Fitting a nanobody to a phage-related protein

The target was a bacterial phage-related protein: MPRARRPLVWISRSKKVFDRFPDEVQVAMGRALVLVQEGAREIPSAKPLAQGILKGLGVVELIEDFDGDTYRTVYTAKIGSVVAILHAFKKKSTSGIATPQHEIRLIRDRYRAAVRLYSDKANRHRR

The starting binder was a nanobody: QVQLQESGGGLVQAGGSLRLSCAASGNERDSNISGWYRQAPGKEREFVAAIRNFYREWYADSVKGRFTISRDNAKNTVYLQMNSLKPEDTAVYYCASYIMMYWGQGTQVTVSS

Backbone model:
Amino acid sequence: MPRARRPLVWISRSKKVFDRFPDEVQVAMGRALVLVQEGAREIPSAKPLAQGILKGLGVVELIEDFDGDTYRTVYTAKIGSVVAILHAFKKKSTSGIATPQHEIRLIRDRYRAAVRLYSDKANRHRR
Amino acid sequence: QVQLQESGGGLVQAGGSLRLSCAASGNERDSNISGWYRQAPGKEREFVAAIRNFYREWYADSVKGRFTISRDNAKNTVYLQMNSLKPEDTAVYYCASYIMMYWGQGTQVTVSS
């Protein structure tokens, strides 16, 4: 019986922020992340994040609304054999539908860090 | 690092009961959410139940009323009491801590008709 196909790795402070999300949000997002780890074709609440400098990188956001707030967890499954969690944040709805530019730059920077740590040629055997 | 060790699986007849245990060891802490998932052959791993400390429990619809998750913080152990088992519950059961970051090795539950 196979275990999860891809390990889940948290880049930088993404885990610390995720841990501060409401319990209901953590459980719902966790269920979605299990599907990502298994390679499911349809992931509820997932939307591509192709804004600006993230276009073409295979970056995806999980979106969960809870108690009047919107929570986002940003991942990619395109780096090596892992699911890399790049960012987590609560988004105020007053800024419209676009992700703020400072979040976009942070995600790009962490994408680069994940490539250095987890690409197939960089770290196939890291434990 | 957190290490998770599942136990309590086995072969049981339909209608029977099993109690799974997930003992955690190591220096990890801070996640109060632990859970159980299961995977049948050829299927995706699916959510079964989750618990945050002693007062918040979540269950998949398919197991509500039959399965109970509980926690013993003194033993750092999470339990899954499975009653009224059905052949459809046959799967490898995995415990998880830190929302999918740490997984145990899995324990096989086989429910014969």
């Amino acid at each position: 019986m196979p275990r999860a196909r891809r390990p889940l790795v948290w880049i930088s402070r993404s885990k610390k922020v995720f841990d501060r999300f409401p319990d209901e949000v953590q459980v719902a997002m966790g269920r979605a992340l299990v599907l990502v780890q298994e390679g499911a074709r349809e992931i509820p609440s997932a939307k591509p994040l192709a804004q600006g400098i993230l276009k073409g990188l295979g970056v995806v956001e999980l979106i969960e609304d809870f108690d009047g707030d919107t929570y986002r967890t940003v991942y990619t499954a395109k780096i090596g054999s892992v699911v890399a969690i790049l960012h987590a944040f609560k988004k105020k709805s007053t800024s419209g539908i676009a992700t703020p530019q400072h979040e976009i730059r942070l995600i790009r920077d962490r994408y680069r860090a994940a490539v250095r740590l987890y690409s197939d040629k960089a770290n196939r055997h890291r434990r | 690092q957190v290490q998770l060790q599942e136990s309590g699986g086995g072969l049981v007849q339909a209608g029977g009961s099993l109690r799974l245990s997930c003992a955690a060891s190591g220096n990890e802490r801070d996640s109060n959410i632990s859970g159980w998932y299961r995977q049948a052959p050829g299927k995706e791993r699916e959510f079964v139940a989750a618990i945050r400390n002693f007062y918040r429990e979540w269950y998949a619809d398919s197991v509500k009323g039959r399965f109970t998750i509980s926690r013993d913080n003194a033993k750092n152990t999470v339990y899954l009491q499975m009653n009224s088992l059905k052949p459809e519950d046959t799967a490898v059961y995995y415990c998880a801590s830190y929302i999918m970051m740490y997984w145990g090795q899995g324990t096989q539950v086989t429910v014969s008709s």

Every structure and binding change here was predicted by computation, not observed. Numbering runs sequentially along each chain and follows no antibody scheme.

The site combined hydrophobic target residues, including Trp10, Phe18, Val27 and Val34, with an acidic pair, Asp23 and Glu24. The nanobody's CDR3 loop lay against Trp10 and Phe18, CDR1 met Val27, two CDR2 arginines paired with the acids, and the framework covered Val34. Each round tried swaps on the incumbent, the best design so far.

Round 1 tried p.Ile33Leu/p.Tyr98Ile/p.Ile99Val. Predicted affinity was on par with the incumbent, which stayed. The binder's Leu33 kept target Gln26 and Val27 but lost Asp23, while Val99 kept target Phe18 and added Trp10. Similar aliphatic side chains seemed tolerated at both positions.

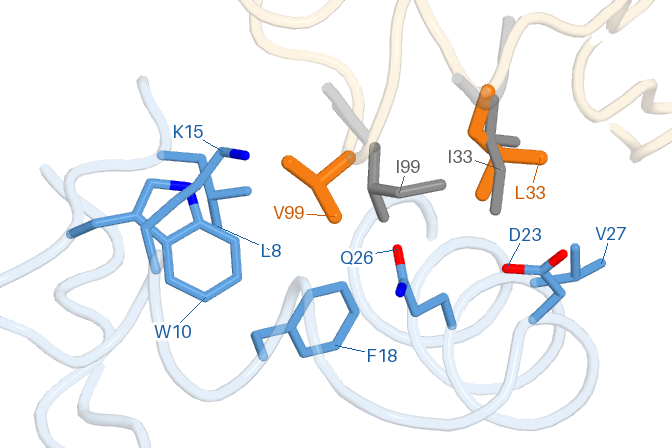
The p.Ile99Val/p.Ile33Leu swaps, with old side chains in gray, new ones in orange and target residues, including Trp10, Phe18 and Val27, in blue. In every panel, a dashed line is a polar contact in that particular model; the text goes by what most predictions agree on, which may be fewer bonds.

Round 2, p.Ile33Asn/p.Arg52His/p.Tyr98Ile, brought a large loss in computed affinity. No reliable binding arrangement emerged, leaving the cause uncertain. The swaps removed both a hydrophobic partner for target Val27 and an arginine paired with target Asp23.

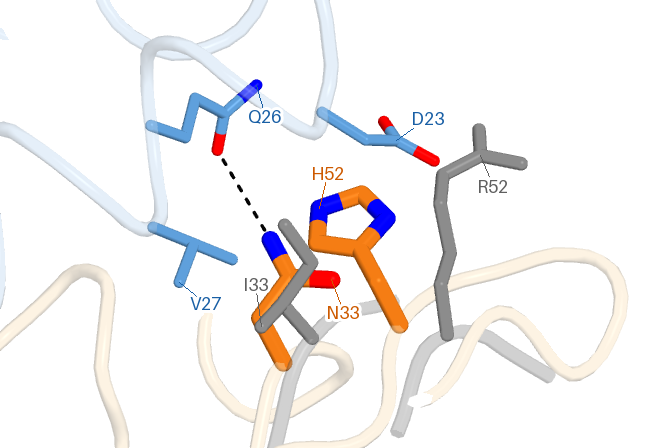
The p.Arg52His/p.Ile33Asn swaps with target Asp23, Gln26 and Val27.

For round 3's p.Ile33Leu/p.Tyr98Met/p.Met101Gly, the predicted consequence was a gain in binding, making it the incumbent. Binder Tyr98 had only grazed target Lys15 and Asp19, whereas the flexible Met98 settled against target Gly30 and Arg31. Gly101 gave up methionine's packing, the binder shifted, and its Ile99 gained a backbone hydrogen bond to target Trp10. No single swap could take the credit.

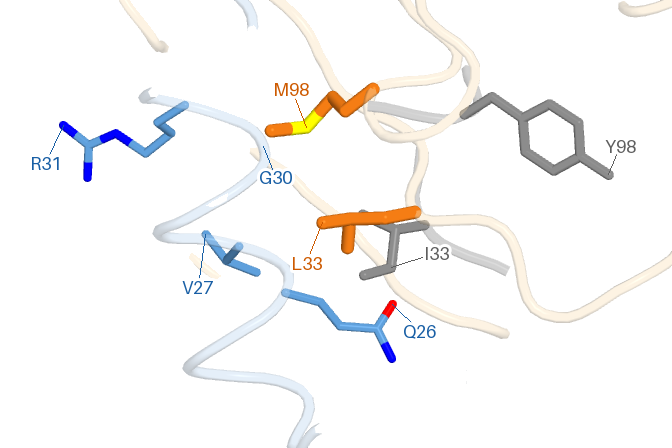
The p.Tyr98Met/p.Ile33Leu swaps with target Val27, Gly30 and Arg31, the old binder overlaid on the new pose.

Round 4's p.Leu33Trp/p.Arg52His/p.Gly101His was expected to bind far less avidly than the incumbent. Binder Trp33 added a hydrogen bond to target Gln26, but His52 lost the salt bridge to target Asp23, and the backbone bond to target Trp10 disappeared. The new contacts apparently did not compensate.

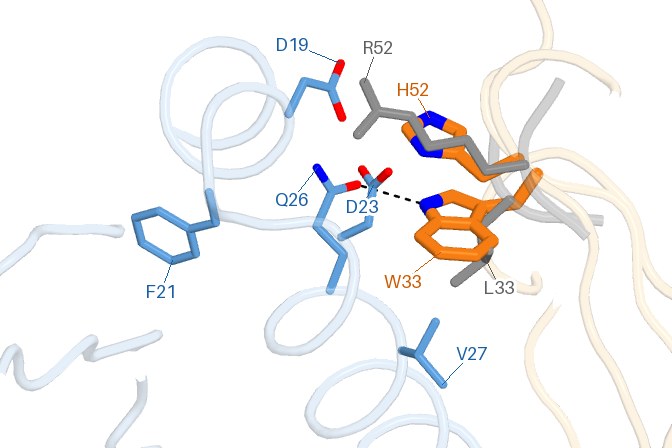
The p.Leu33Trp/p.Arg52His swaps with target Asp23, Gln26 and Val27.

Round 5 made one swap, p.Ile99Tyr, and modelled affinity declined sharply. Isoleucine had nestled against target Trp10, Lys15 and Phe18, while the variant could not be placed with confidence. A bulky ring tipped with a hydroxyl probably fitted that space poorly.

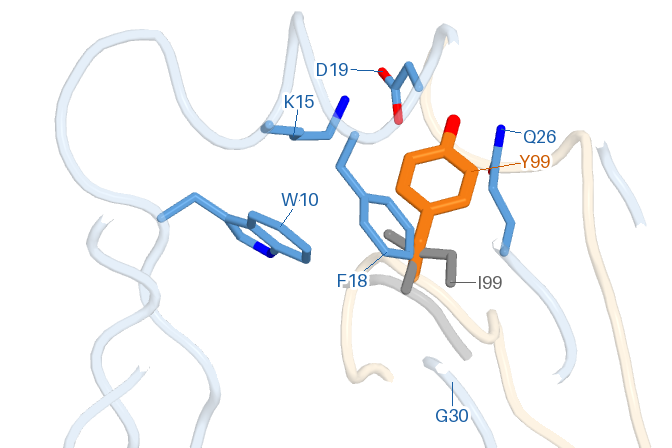
The p.Ile99Tyr swap with target Trp10, Lys15 and Phe18.

Round 6, p.Leu33Asp/p.Ile99Trp/p.Met100Asn, gave a large predicted loss in affinity. There was no dependable structure to inspect, but a charge beside target Val27 and a large ring beside target Phe18 were both plausible liabilities.

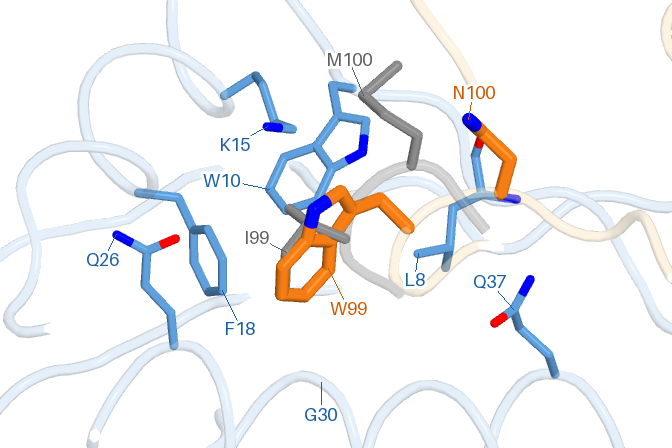
The p.Ile99Trp/p.Met100Asn swaps with target Trp10, Lys15 and Phe18.

For round 7's p.Arg52His/p.Arg56Lys/p.Ile99Pro/p.Met100Ser, the computed effect on binding was a steep loss. The binder's placement became uncertain. Both arginines serving the target's acidic pair had been replaced, and proline, which constrains the backbone and lacks an amide hydrogen, may have disturbed the bond to target Trp10.

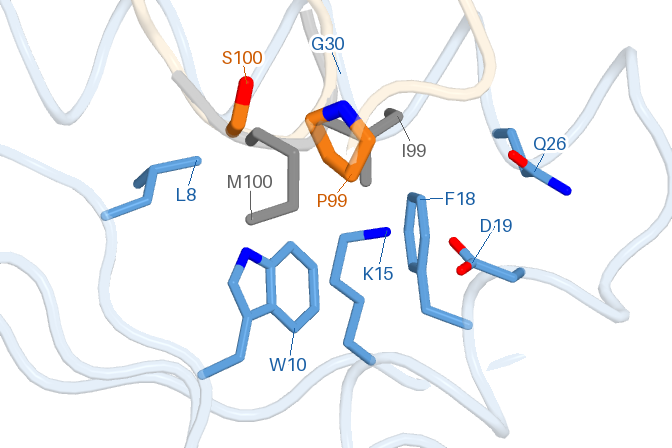
The p.Ile99Pro/p.Met100Ser swaps with target Trp10, Lys15 and Phe18.

Round 8's p.Arg29Ser/p.Arg52Thr/p.Trp58Gly/p.Ile99Leu was predicted to bind more avidly and became the incumbent. Binder Thr52 surrendered the salt bridge to target Asp23, Gly58 shed tryptophan's packing, and Leu99 stayed against target Trp10. Position 29 had no steady contact before or after. The binder shifted, bringing its Met98 to target Val34 and Gln37 and separating its Arg45 from target Arg5. Easing that repulsion may have helped, though no swap was tested alone.

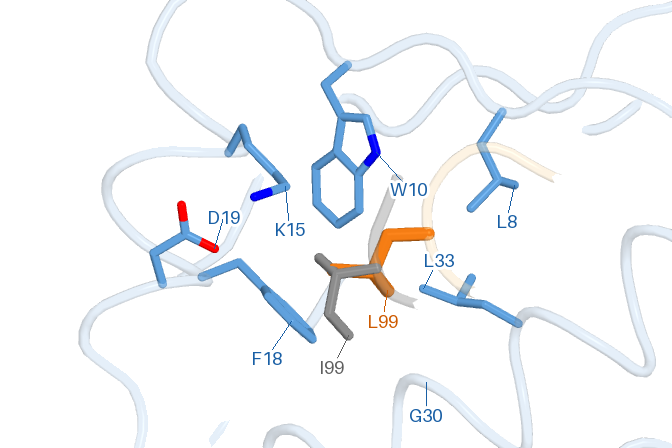
The p.Ile99Leu swap with target Leu8, Trp10 and Phe18.

Round 9 tried p.Gly58Arg/p.Leu99Asn/p.Gly101Ala, and predicted affinity fell far below the incumbent's. No trustworthy complex emerged. Polar asparagine was probably a poor substitute for leucine against target Trp10, and alanine may have restricted the backbone that had bonded to target Gln37.

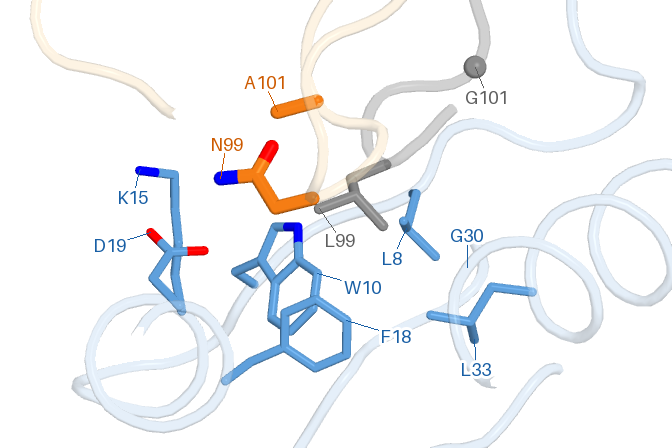
The p.Leu99Asn/p.Gly101Ala swaps with target Leu8, Trp10 and Phe18.

Round 10, p.Arg56Thr, produced a gain in computed affinity and was carried forward. By then binder Arg56 merely rested against target Asp23, without a salt bridge. The shorter threonine kept that contact and added a hydrogen bond. Binder Thr52 also bonded to Asp23, and binder Asp30 and Asn32 to target Lys15 and Asp19, suggesting that a compact hydroxyl side chain let both loops fit better.

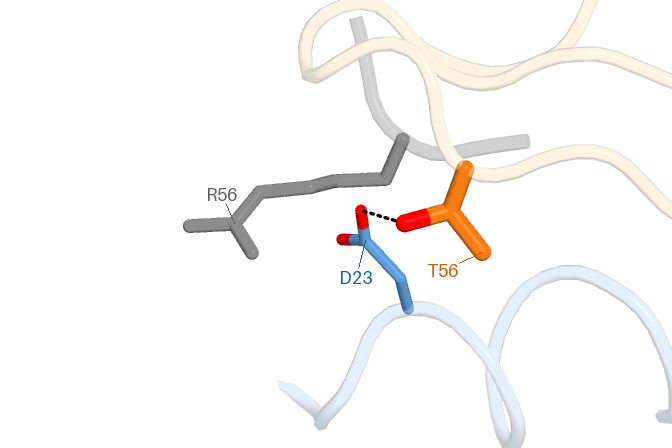
The p.Arg56Thr swap with target Asp23.

For round 11's p.Leu99Ser, the modelled consequence was a large loss of binding. Serine preserved the backbone hydrogen bond to target Trp10 but none of leucine's packing against Trp10, Lys15 and Phe18. This lone swap suggested that the bond could not stand in for a hydrophobic side chain.

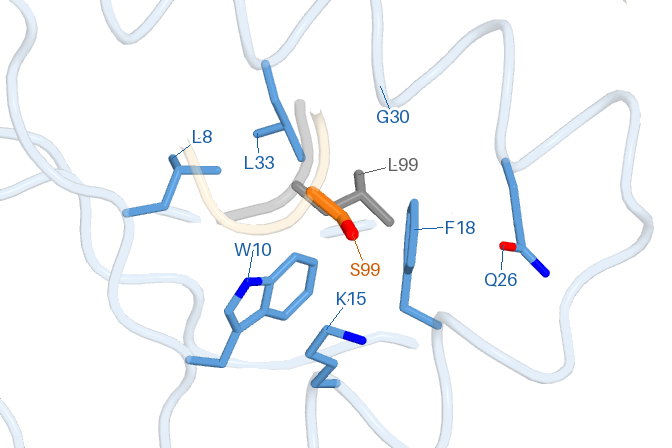
The p.Leu99Ser swap with target Trp10, Lys15 and Phe18.

Round 12's p.Phe54Glu/p.Leu99Tyr/p.Gly101Met was expected to bind much less avidly. Its position on the target was unresolved. Tyrosine at binder position 99 had already fared badly alone, and glutamate may have added repulsion where phenylalanine had brushed target Asp23.

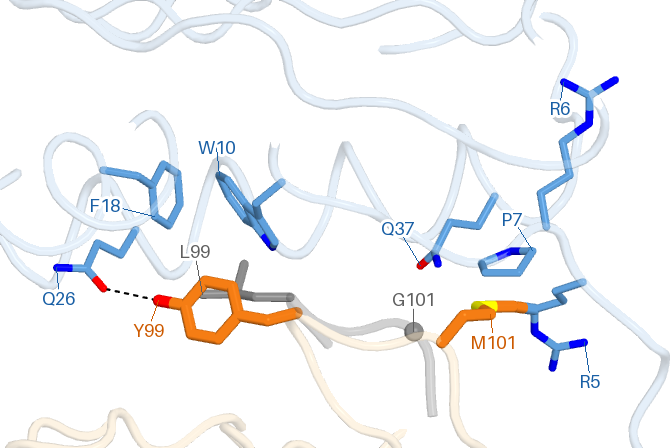
The p.Leu99Tyr/p.Gly101Met swaps with target Trp10, Phe18 and Gln37.

Round 13 tried p.Leu33Pro/p.Phe54Trp/p.Gly101Glu, and computed affinity dropped steeply. There were no reliable new contacts to explain why. Binder Leu33 had leaned on target Val27, and either introducing proline or removing glycine could have reshaped a loop.

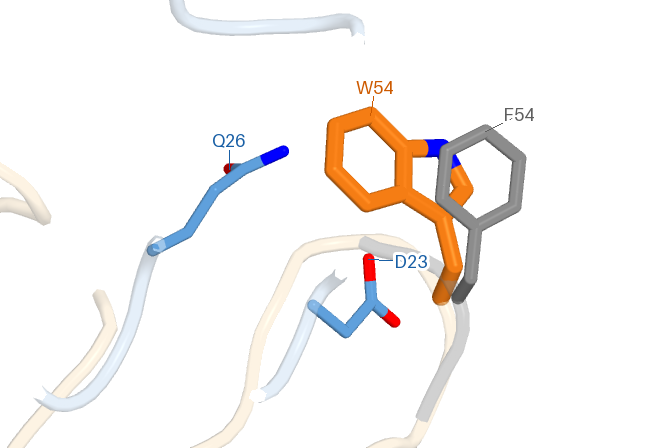
The p.Phe54Trp swap with target Asp23 and Gln26, the variant overlaid on the earlier design's pose.

Round 14, p.Asn53Arg/p.Phe54Arg/p.Met100Gly, yielded a predicted gain in affinity and became the incumbent. Position 53 still made no steady contact, but binder Arg54 turned a glancing touch on target Asp23 into a salt bridge. Where Met100 had only skimmed the surface, binder Gly100 and Gly101 now made backbone hydrogen bonds to target Arg3 and Ala4, perhaps helped by glycine's flexibility. Binder Leu99 left target Trp10 and picked up Leu8. Either loop, or both, could have supplied the gain.

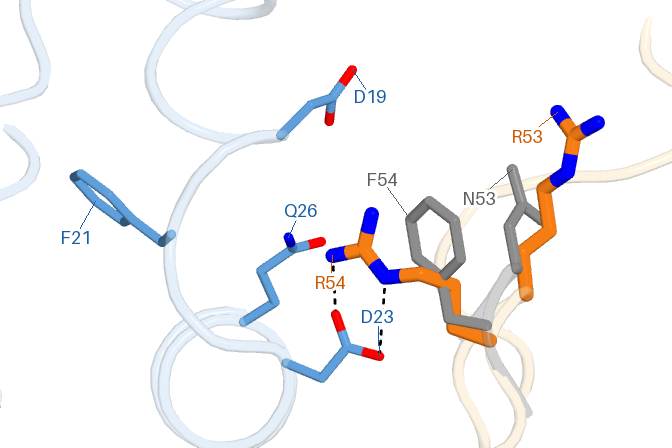
The p.Phe54Arg/p.Asn53Arg swaps with target Asp19, Phe21, Asp23 and Gln26.

For round 15's p.Asn32Trp/p.Leu99Gln/p.Tyr102Leu, the predicted effect was a large loss of binding. Binder Trp32 lost the hydrogen bond to target Asp19, and Leu102 lost tyrosine's hold on target Arg3. Binder Gln99 did bond to Asp19, but the nanobody shifted and its backbone bonds to target Arg3 and Ala4 vanished, apparently a poor trade.

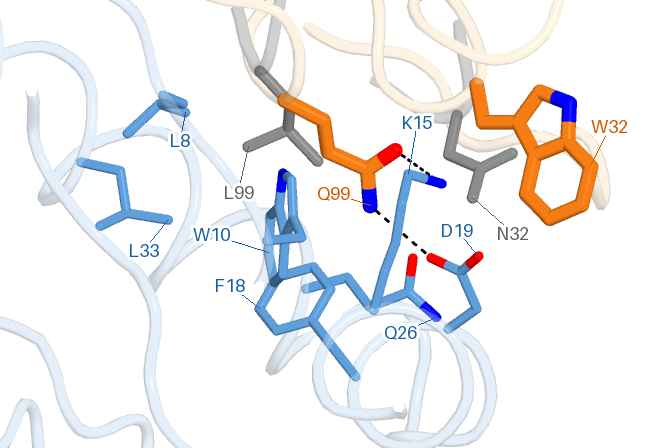
The p.Leu99Gln/p.Asn32Trp swaps with target Trp10, Lys15, Phe18 and Asp19.

Round 16's p.Arg54Lys was expected to bind about as well as the incumbent, which stayed. Lysine still lay against target Asp23 but made no salt bridge, so a long, positive side chain nearby may have been enough.

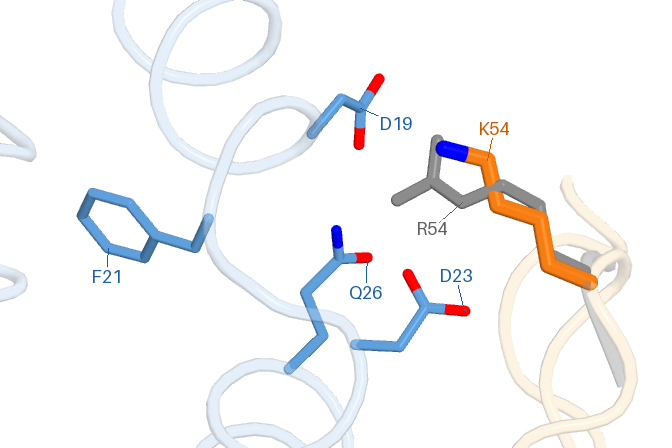
The p.Arg54Lys swap with target Asp19, Phe21, Asp23 and Gln26.

The best design came from round 14 and accumulated the swaps of rounds 3, 8, 10 and 14. It was predicted to bind far better than the start, with a confidently modelled interface.

Its sequence was: QVQLQESGGGLVQAGGSLRLSCAASGNESDSNLSGWYRQAPGKEREFVAAITRRYTEGYADSVKGRFTISRDNAKNTVYLQMNSLKPEDTAVYYCASMLGGYWGQGTQVTVSS

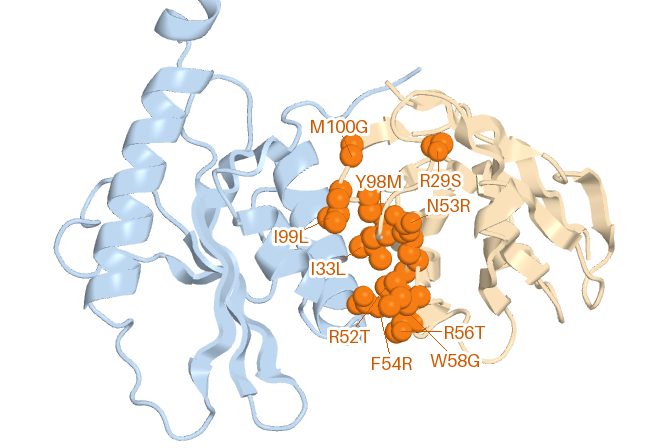
The final complex, with the target in pale blue, the binder in pale orange and side chains that differ from the start as orange spheres.

Against this target, the predictions most clearly favored a medium-sized aliphatic side chain at binder position 99, facing target Phe18. Leucine, isoleucine and apparently valine served. Tyrosine and serine were each very costly alone, and tryptophan, proline, asparagine and glutamine there appeared only in much poorer combinations. Binder Leu33, Tyr37, Phe47, Met98 and Trp103 supplied further nonpolar packing along the target helix from Val27 to Val34.

Around target Asp23, the predictions favored short hydrogen-bond donors at binder positions 52 and 56 and arginine or lysine at 54, though only Thr56 showed a gain on its own. The preferred design also paired its Asn32 with target Asp19 and used Gly100, Gly101, Tyr102 and Trp103 to hydrogen-bond along the target's N-terminus. On the weaker evidence of combined swaps, the predictions argued against histidine at binder position 52, acid at 54, polar residues or proline at 33, and replacing Gly101 once it was in place.